Interviewer: Let's open on the surface this binder covers. The target is GbpR, an HTH-type transcriptional regulator from Variovorax paradoxus, possibly just one domain of it, and the binder is a 65-residue minibinder.
Target sequence: MDQPEADQLRVVVGALPNMAGELLPEAVARLHAAYPSMRVRVVSGTNAQLMTQLRQGEIDLVLGRLAQASAMADLAFEHLYSEPLRLVVRPGHPLAARRKPSLDALAAYPLVLPVSGTLIRHTADAFLIAQGLALPNQLVEATDTSFAVGLLQRSEAVWFAPQGAVEGLLASGELKRVAIDTANTEGPVGLTVRRTVEHSEGARLLIEEIRGIVRQRKG
Starting binder: GLRFRTRFRGVVRDGDGEYWRVRVVVVRDEDDDDDDDAPVFIFFEAAEADAEPTDFDFRRVLRLR

Computed backbone of the complex, before any changes:
């Protein structure tokens, strides 16, 4: 058996909060099916932390929603698709059974939002402000999907989450969508890379898997 | 051959009050006559102190691909 360190392909990918649930795991699974010995490292963190690591060469690419302009200096963002935020709750939540719940009904429940200072939170805030809704007294700020799901299963909290974080949970029935139109929360999701560096072979292969999954979802 | 076409160029102000030039660029193969599938890239660069913000709306710019 050959030693794994010789000529081994490798890739280090940054996953923004809420992007680790569906797209990136599927891409890595496909990559490993094709290249069983490839070494993959997935790094989590804030937008600022991941972009710093990307500039320094510590990670090869970041997958997620477009960062604020100051985080993007000297980087390139490839737009892959756009997605809205979704209001989601536990199965059996009073709002889950309503065909046309009013936005005012949200005031009766705790709200889970993205952490302040993120573009996702800015989008959520703008939606609530445009609808004339004040933040409820019971507010939880969370980035971690596992925490948010755990809280939702134990309460009547409503989570305003990016679609990519919850689409698998909605498909499995672990969460239910509140039927409120949030289309105006749409924002770009894609790949952020260094502008001036050719991709390593491992990075190129992962990027192609990600692009392929996105194309399949559109078709 | 790949070709680069600027779809949008403007100046945005981020949450820290700094001004940034934004460019939205479509990259297409010279053999491809359909821009709908072409990759779209977004770049940011520091803007000069006298820059004036433009109306930048990702939804409009990306949908007009």
């Amino acid at each position: 058996m050959d030693q794994p360190e010789a000529d081994q392909l490798r890739v280090v990918v940054g996953a923004l909060p809420n992007m680790a649930g569906e797209l990136l795991p599927e891409a890595v699974a496909r990559l490993h099916a094709a290249y069983p010995s490839m070494r993959v490292r997935v790094v989590s963190g804030t937008n600022a932390q991941l972009m710093t690591q990307l500039r320094q060469g510590e990670i090869d690419l970041v997958l997620g929603r477009l960062a604020q302009a100051s985080a993007m200096a000297d980087l390139a963002f490839e737009h892959l698709y756009s997605e809205p935020l979704r209001l989601v709750v536990r199965p059996g939540h009073p709002l889950a059974a309503r065909r046309k719940p009013s936005l005012d009904a949200l005031a009766a429940y705790p709200l889970v939002l993205p952490v302040s200072g993120t573009l996702i939170r800015h989008t959520a805030d703008a939606f609530l402000i445009a609808q004339g809704l004040a933040l409820p007294n019971q507010l939880v700020e969370a980035t971690d999907t596992s925490f948010a799901v755990g809280l939702l299963q134990r309460s009547e909290a409503v989570w305003f989450a990016p679609q990519g974080a919850v689409e698998g949970l909605l498909a499995s029935g672990e969460l239910k969508r509140v039927a409120i139109d949030t289309a105006n929360t749409e924002g770009p999701v894609g790949l952020t890379v260094r502008r001036t560096v050719e991709h390593s072979e491992g990075a190129r292969l992962l990027i192609e898997e990600i692009r392929g999954i996105v194309r399949q979802r559109k078709g | 051959g790949l070709r680069f076409r600027t779809r949008f160029r403007g100046v945005v102000r981020d949450g820290d009050g700094e001004y940034w030039r934004v460019r939205v660029v479509v990259v297409r193969d010279e053999d491809d006559d359909d821009d709908d599938d072409a990759p779209v890239f977004i770049f940011f660069e520091a803007a000069e102190a006298d820059a004036e913000p433009t109306d930048f709306d990702f939804r409009r710019v990306l949908r007009l691909r």
What does that surface look like?

Designer: Much of it is greasy. The target's L66, A69, M72, L75, A76 and F77 offer nonpolar footing, with P188 contributing more. Among them sit charges: acidic E78 and E186, basic R195, R211 and R215. The binder's third strand runs alongside the target's strand, where V40 and I42 make backbone hydrogen bonds with H79 and F77. W20 and F44 cover the A69 region, and the binder's helix reaches P188 and E186. No assay stands behind any of this: the structures and every effect on binding are a model's predictions.

Interviewer: The first candidate carries R59→N, on the binder's helix. Does that swap favour or disfavour binding?

Designer: R59 starts out resting against the target's N184. The swap is predicted to favour binding, so N59 is carried forward in the current lead. In the model, its side chain hydrogen-bonds to the backbone of E186 and lies against that residue. A shorter, polar side chain probably suits this spot better than a long charged one. Elsewhere, D14 gains contacts with Q68 and S70, while F58 lets go of P188.

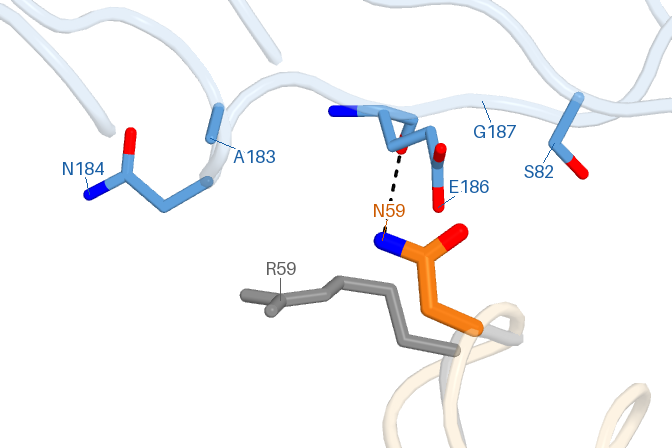
R59→N in close-up, with the old side chain in gray, the new one in orange and target residues S82, A183, N184, E186 and G187 in blue. The close-ups each come from a single predicted structure, whose polar contacts are dashed; the description keeps to bonds found in a majority of the models.

Interviewer: Next, F41→Y and F43→L together, both on strand 3. Relative to the current lead, would you expect them to raise or lower binding?

Designer: F41 lies against the target's E78, and F43 covers A76 and R195. The pair is predicted to lower binding, so both phenylalanines stay. Y41 adds a contact with F77, and L43 still reaches A76 and R195, so the contact list doesn't show the problem. Leucine's lack of an aromatic ring beside R195 may matter, but the two swaps can't be separated.

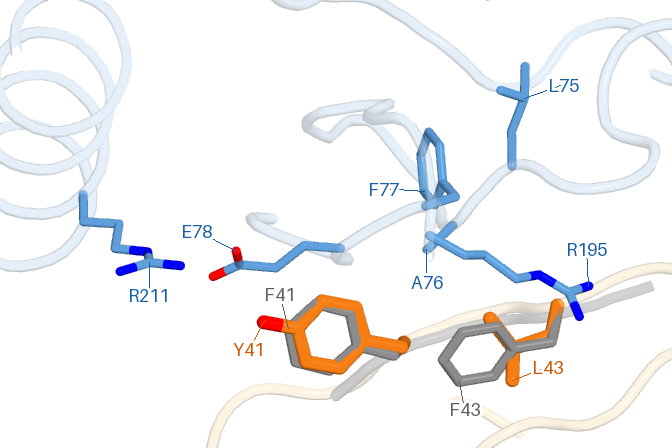
F41→Y and F43→L in close-up, with target residues L75, A76, F77, E78, R195 and R211.

Interviewer: Then G15→L in a loop, with F41→M on strand 3. Is that candidate a gain or a loss for binding, in your view?

Designer: G15 has no lasting contact with the target, and F41 still leans on E78. The prediction makes the pair seemingly a gain, and both swaps join the current lead. L15 now reaches Q68, T118, L119 and H122, and M41 touches A76 and F77 as well as E78. Extra nonpolar contact is the likely reason, though how much each swap contributes is unknown. P39 also picks up a contact with E78.

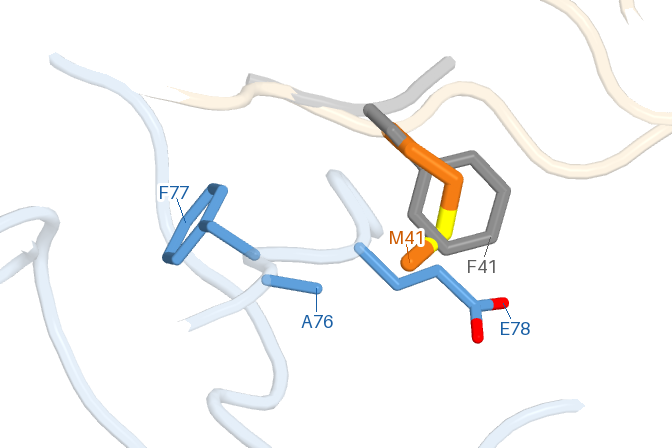
F41→M in close-up, with target residues A76, F77 and E78.

Interviewer: E45→W, on strand 3. True or false: this candidate would outperform the current lead?

Designer: E45 formed a salt bridge with the target's R195 in the starting design, but in the current lead it has no lasting contact. False: the model expects it to underperform badly, and E45 stays. The prediction doesn't settle on a reliable placement for the variant, so there are no new contacts to interpret. One plausible cost is giving up a negative charge near a basic arginine for a bulky aromatic.

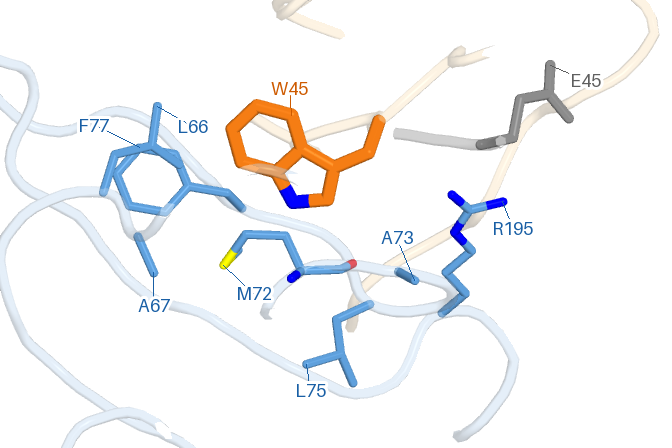
E45→W laid onto the earlier design's pose, with target residues L66, A67, M72, A73, L75, F77 and R195.

Interviewer: On the helix, F58→Q. How would you rate it as a modification?

Designer: F58 sits against the target's L66. The swap is most likely harmful, and by a large margin in the prediction, so F58 remains. Q58 does find partners, with side-chain hydrogen bonds to the backbone of A67 and A69 and a contact with Q68. But the whole pose shifts, and D14 loses its contacts with Q68 and A69. Probably a polar side chain is a poor replacement for a greasy one beside leucine.

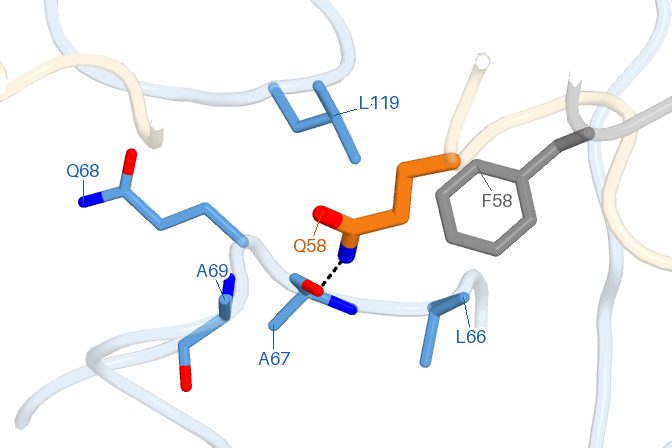
F58→Q, with the old binder laid onto the new pose and target residues L66, A67, Q68, A69 and L119.

Interviewer: Also on the helix, L62→F. Is this candidate predicted to bind more tightly than the current lead?

Designer: L62 nestles against the target's H79 and P188. No, it is predicted to bind much less tightly, and L62 is kept. F62 touches the same two residues, but the neighbouring R63 loses its salt bridge with E186. The larger ring may crowd a space that leucine fits, at the expense of that charge pairing.

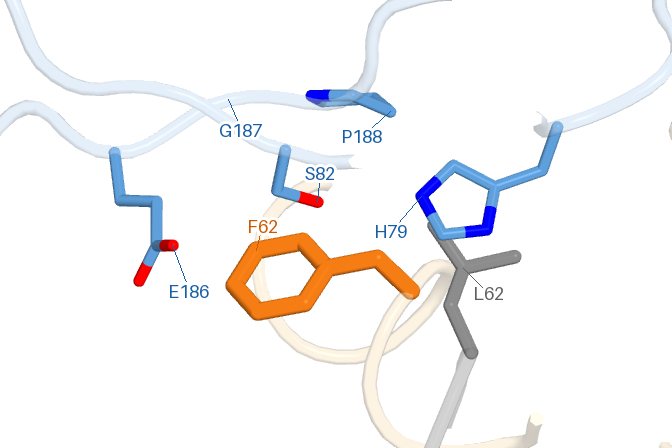
L62→F in close-up, with target residues H79, S82, E186, G187 and P188.

Interviewer: W20→L on strand 2 comes with M41→I on strand 3. Do they favour or disfavour binding?

Designer: W20 spreads over the target's A69, S70 and A73, while M41 covers A76, F77 and E78. Together the swaps are predicted to disfavour binding strongly, so neither is adopted. L20 keeps only A69, and I41 only E78. D14 and L15 also lose contacts with Q68. New hydrogen bonds, from D16 to S70 and from F44's backbone to D74 and L75, don't make up for it. The likeliest reason is the lost coverage, but the blame can't be divided between the two.

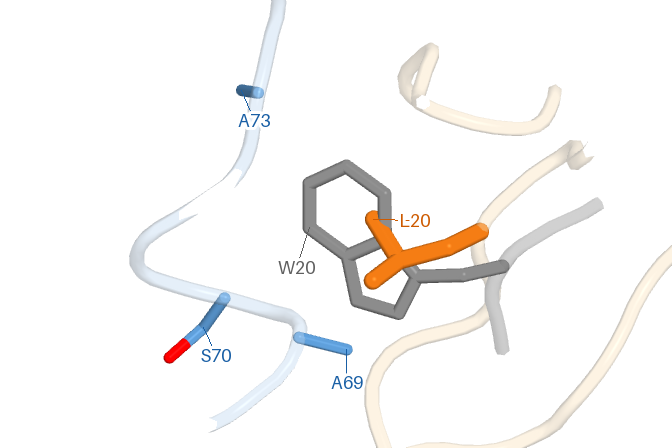
W20→L in close-up, with target residues A69, S70 and A73.

Interviewer: Now D14→V on strand 1 with F43→A on strand 3. Relative to the current lead, is the pair expected to raise or lower binding?

Designer: D14 hydrogen-bonds to Q68 and S70 and to the backbone of A69 and S70, and F43 lies over A76 and R195. The pair is predicted to lower binding, and the drop is large. The current lead is unchanged. No trustworthy pose emerges, so new contacts can't be read. Valine's side chain can't hydrogen-bond and alanine is far smaller than phenylalanine, so either loss could plausibly hurt.

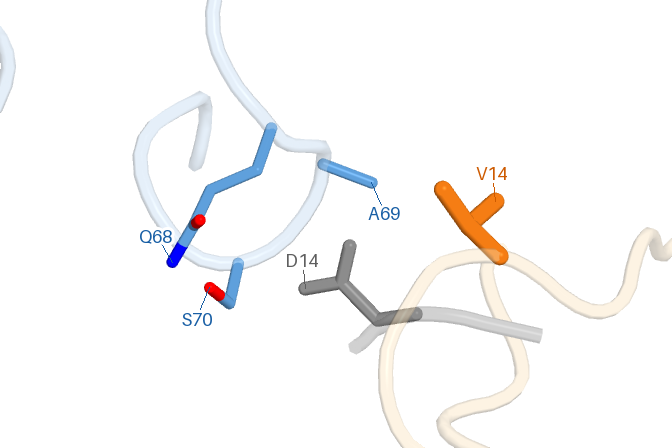
D14→V in close-up, with target residues Q68, A69 and S70.

Interviewer: V12→R on strand 1, plus L15→I in the loop. A gain or a loss?

Designer: V12 only grazes the target's A69, whereas L15 contacts Q68, T118, L119 and H122. By the prediction it is seemingly a loss, so V12 and L15 stay. I15 keeps all four neighbours, and R12 finds no lasting partner. E45 regains its salt bridge with R195, but D14 loses its hydrogen bond to the side chain of S70. An added charge without a partner may be part of the cost, though the contacts don't settle it.

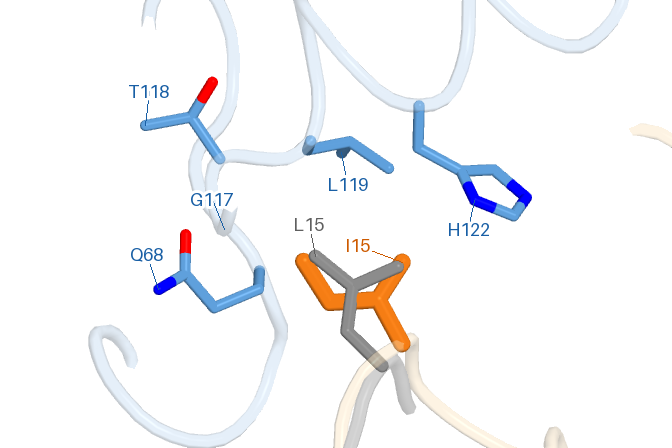
L15→I in close-up, with target residues Q68, G117, T118, L119 and H122.

Interviewer: I42→A, in the middle of strand 3. True or false: it would outperform the current lead?

Designer: I42 pairs with the target's F77 through its backbone and also presses its side chain against that residue. False; it would be expected to underperform, and I42 stays. A42 keeps the backbone hydrogen bond but loses the side-chain contact. F58 moves onto F77 and H79, while L15 loses L119 and L62 loses P188. Alanine is probably too small to cover the phenylalanine.

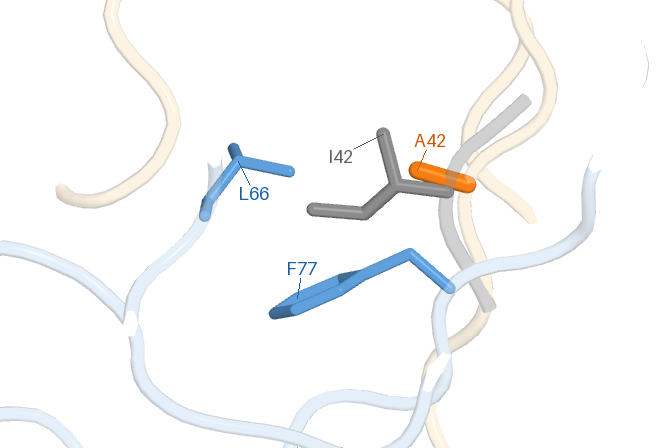
I42→A in close-up, with target residues L66 and F77.

Interviewer: D16→V, in the loop. How do you rate that one?

Designer: D16 makes only slight contact with the target's S70. The swap is most likely harmful, with a large predicted drop, and D16 remains. The model gives no dependable pose for V16. So small a contact doesn't explain so big an effect, and the cause stays open.

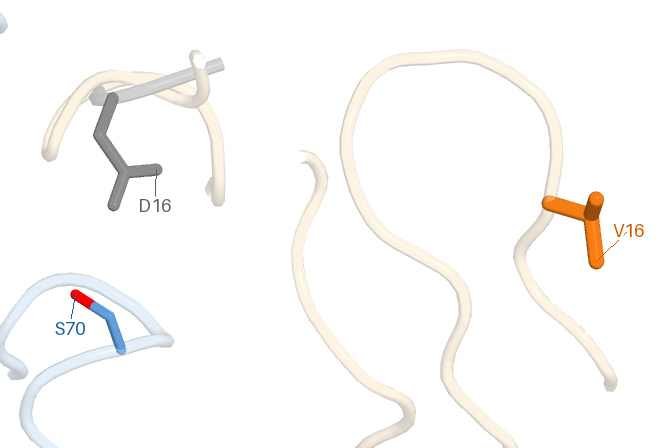
D16→V laid onto the earlier design's pose, with target residue S70.

Interviewer: D14→G on strand 1, together with F44→V on strand 3. Is this candidate predicted to bind more tightly than the current lead?

Designer: D14 has the hydrogen bonds to Q68, A69 and S70 already described, and F44 fills in against L66, A69 and M72. No, the prediction is for much weaker binding, and both residues are retained. Again there is no reliable pose to examine. Glycine removes the acid entirely and valine offers less nonpolar surface than phenylalanine, so both changes are suspects and neither is proven.

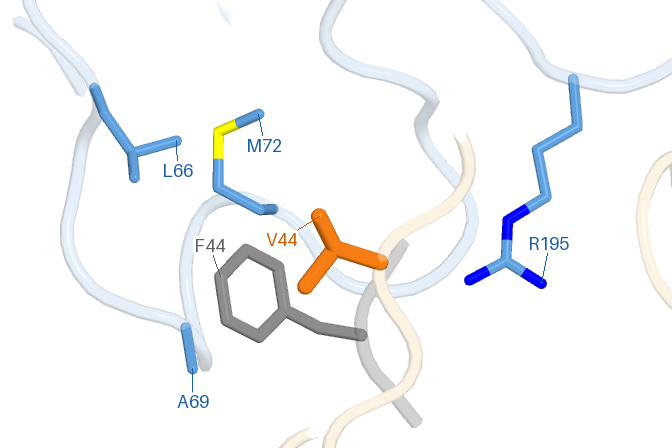
F44→V laid onto the earlier design's pose, with target residues L66, A69, M72 and R195.

Interviewer: D14→L this time, with F43→Y. Favourable or unfavourable for binding?

Designer: D14 brings those same hydrogen bonds, and F43 its contacts with A76 and R195. The pair is predicted to disfavour binding, so the current lead holds. L14 touches only A69, while Y43 keeps both of F43's old neighbours. L15 and W20 lose some contacts, and D37 and P39 gain R215 and R211. Losing the acid's hydrogen bonds is a plausible cause, but no variant here isolates it.

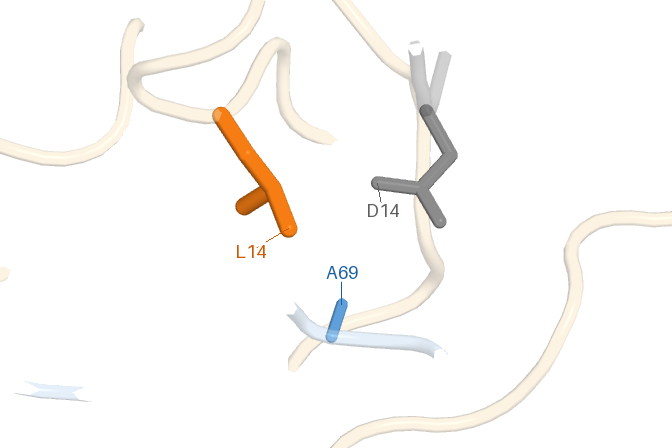
D14→L, with the old binder laid onto the new pose and target residue A69.

Interviewer: F43→R, alone on strand 3. Is it expected to raise or lower binding?

Designer: F43 covers the target's A76 and R195. The swap is predicted to lower binding by a lot, and F43 stays. R43 still touches A76 but no longer R195, and L15 loses L119. Placing a positive charge near the target's arginine probably causes repulsion.

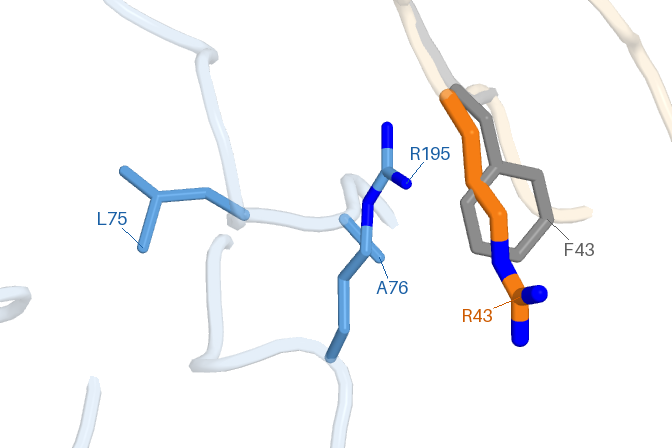
F43→R in close-up, with target residues L75, A76 and R195.

Interviewer: D37→N, in a loop. Gain or loss?

Designer: D37 lightly brushes the target's R215. Seemingly neither; the prediction is a wash, and D37 stays in the current lead. N37 makes a fuller contact with R215, while L15 loses L119. Closer contact may be offset by losing a negative charge that suits an arginine.

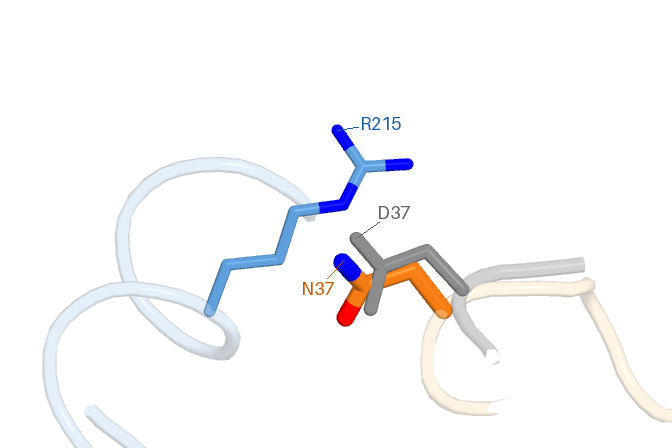
D37→N in close-up, with target residue R215.

Interviewer: P39→R on strand 3, with F58→I on the helix. True or false: this candidate would outperform the current lead?

Designer: P39 rests against the target's E78, and F58 against L66. True, it would be expected to outperform it, and both swaps are carried forward. R39 forms a salt bridge with E78, although it also sits near the like-charged R211. I58 gives up L66 for P188, and L15 loses L119. The new charge pairing is a reasonable explanation, but the swaps came together, so neither can claim the credit.

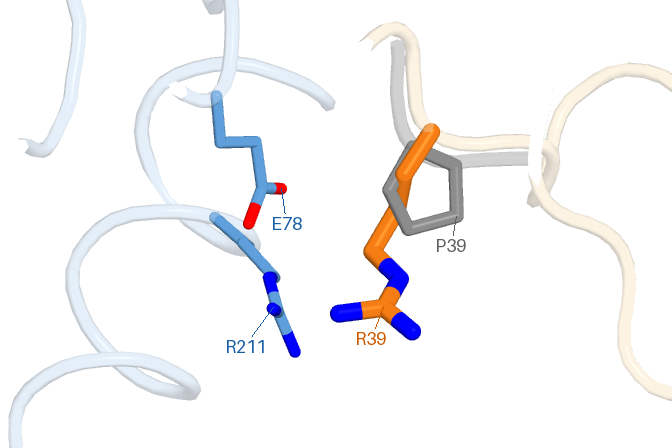
P39→R in close-up, with target residues E78 and R211.

Interviewer: So which design finishes on top?

Designer: That one, carrying L15, R39, M41, I58 and N59. It is predicted to bind far better than the starting design, and its modelled interface is a confident one.
Final binder: GLRFRTRFRGVVRDLDGEYWRVRVVVVRDEDDDDDDDARVMIFFEAAEADAEPTDFDINRVLRLR

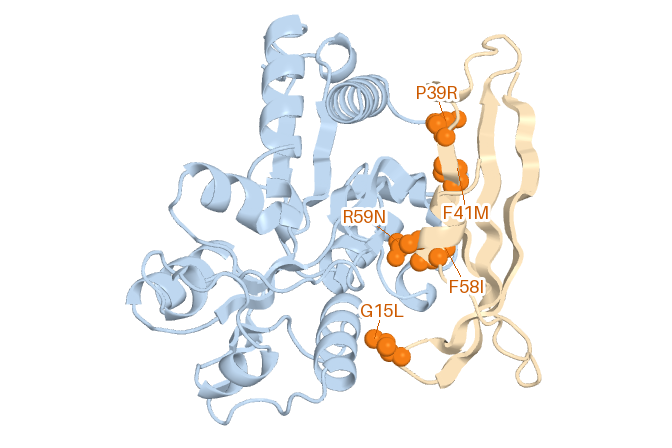
The whole final complex, with the target in pale blue, the binder in pale orange and the side chains that differ from the start as orange spheres.

Interviewer: What does this target want from a binder?

Designer: The predictions favour a nonpolar core on strand 3. I42 needs bulk over F77, since the alanine swap alone is predicted to cost binding. F43 is best kept: arginine alone fares badly in the model beside R195, and leucine, alanine and tyrosine all sit in losing pairs. F44 and W20 look valuable for covering the A69 region, though each was changed only alongside another residue. At 41, methionine appears in a winning pair, tyrosine and isoleucine in losing ones.

On the helix, leucine fits position 62 and phenylalanine does not. Position 58 prefers a greasy side chain to glutamine, and a small polar asparagine suits 59, near the backbone of E186.

Charge should match its surroundings. R39 and R63 answer the acids E78 and E186, and the acid at 14 seems worth keeping, since every candidate that lost it fared worse, always with a second swap. Keep E45 and D16 too, even though their contacts don't fully explain why. Leucine at 15 extends the nonpolar contact, while 37 tolerates asparagine. Above all, the predictions advise against shrinking the core, putting polar groups against greasy patches, or adding positive charge beside R195.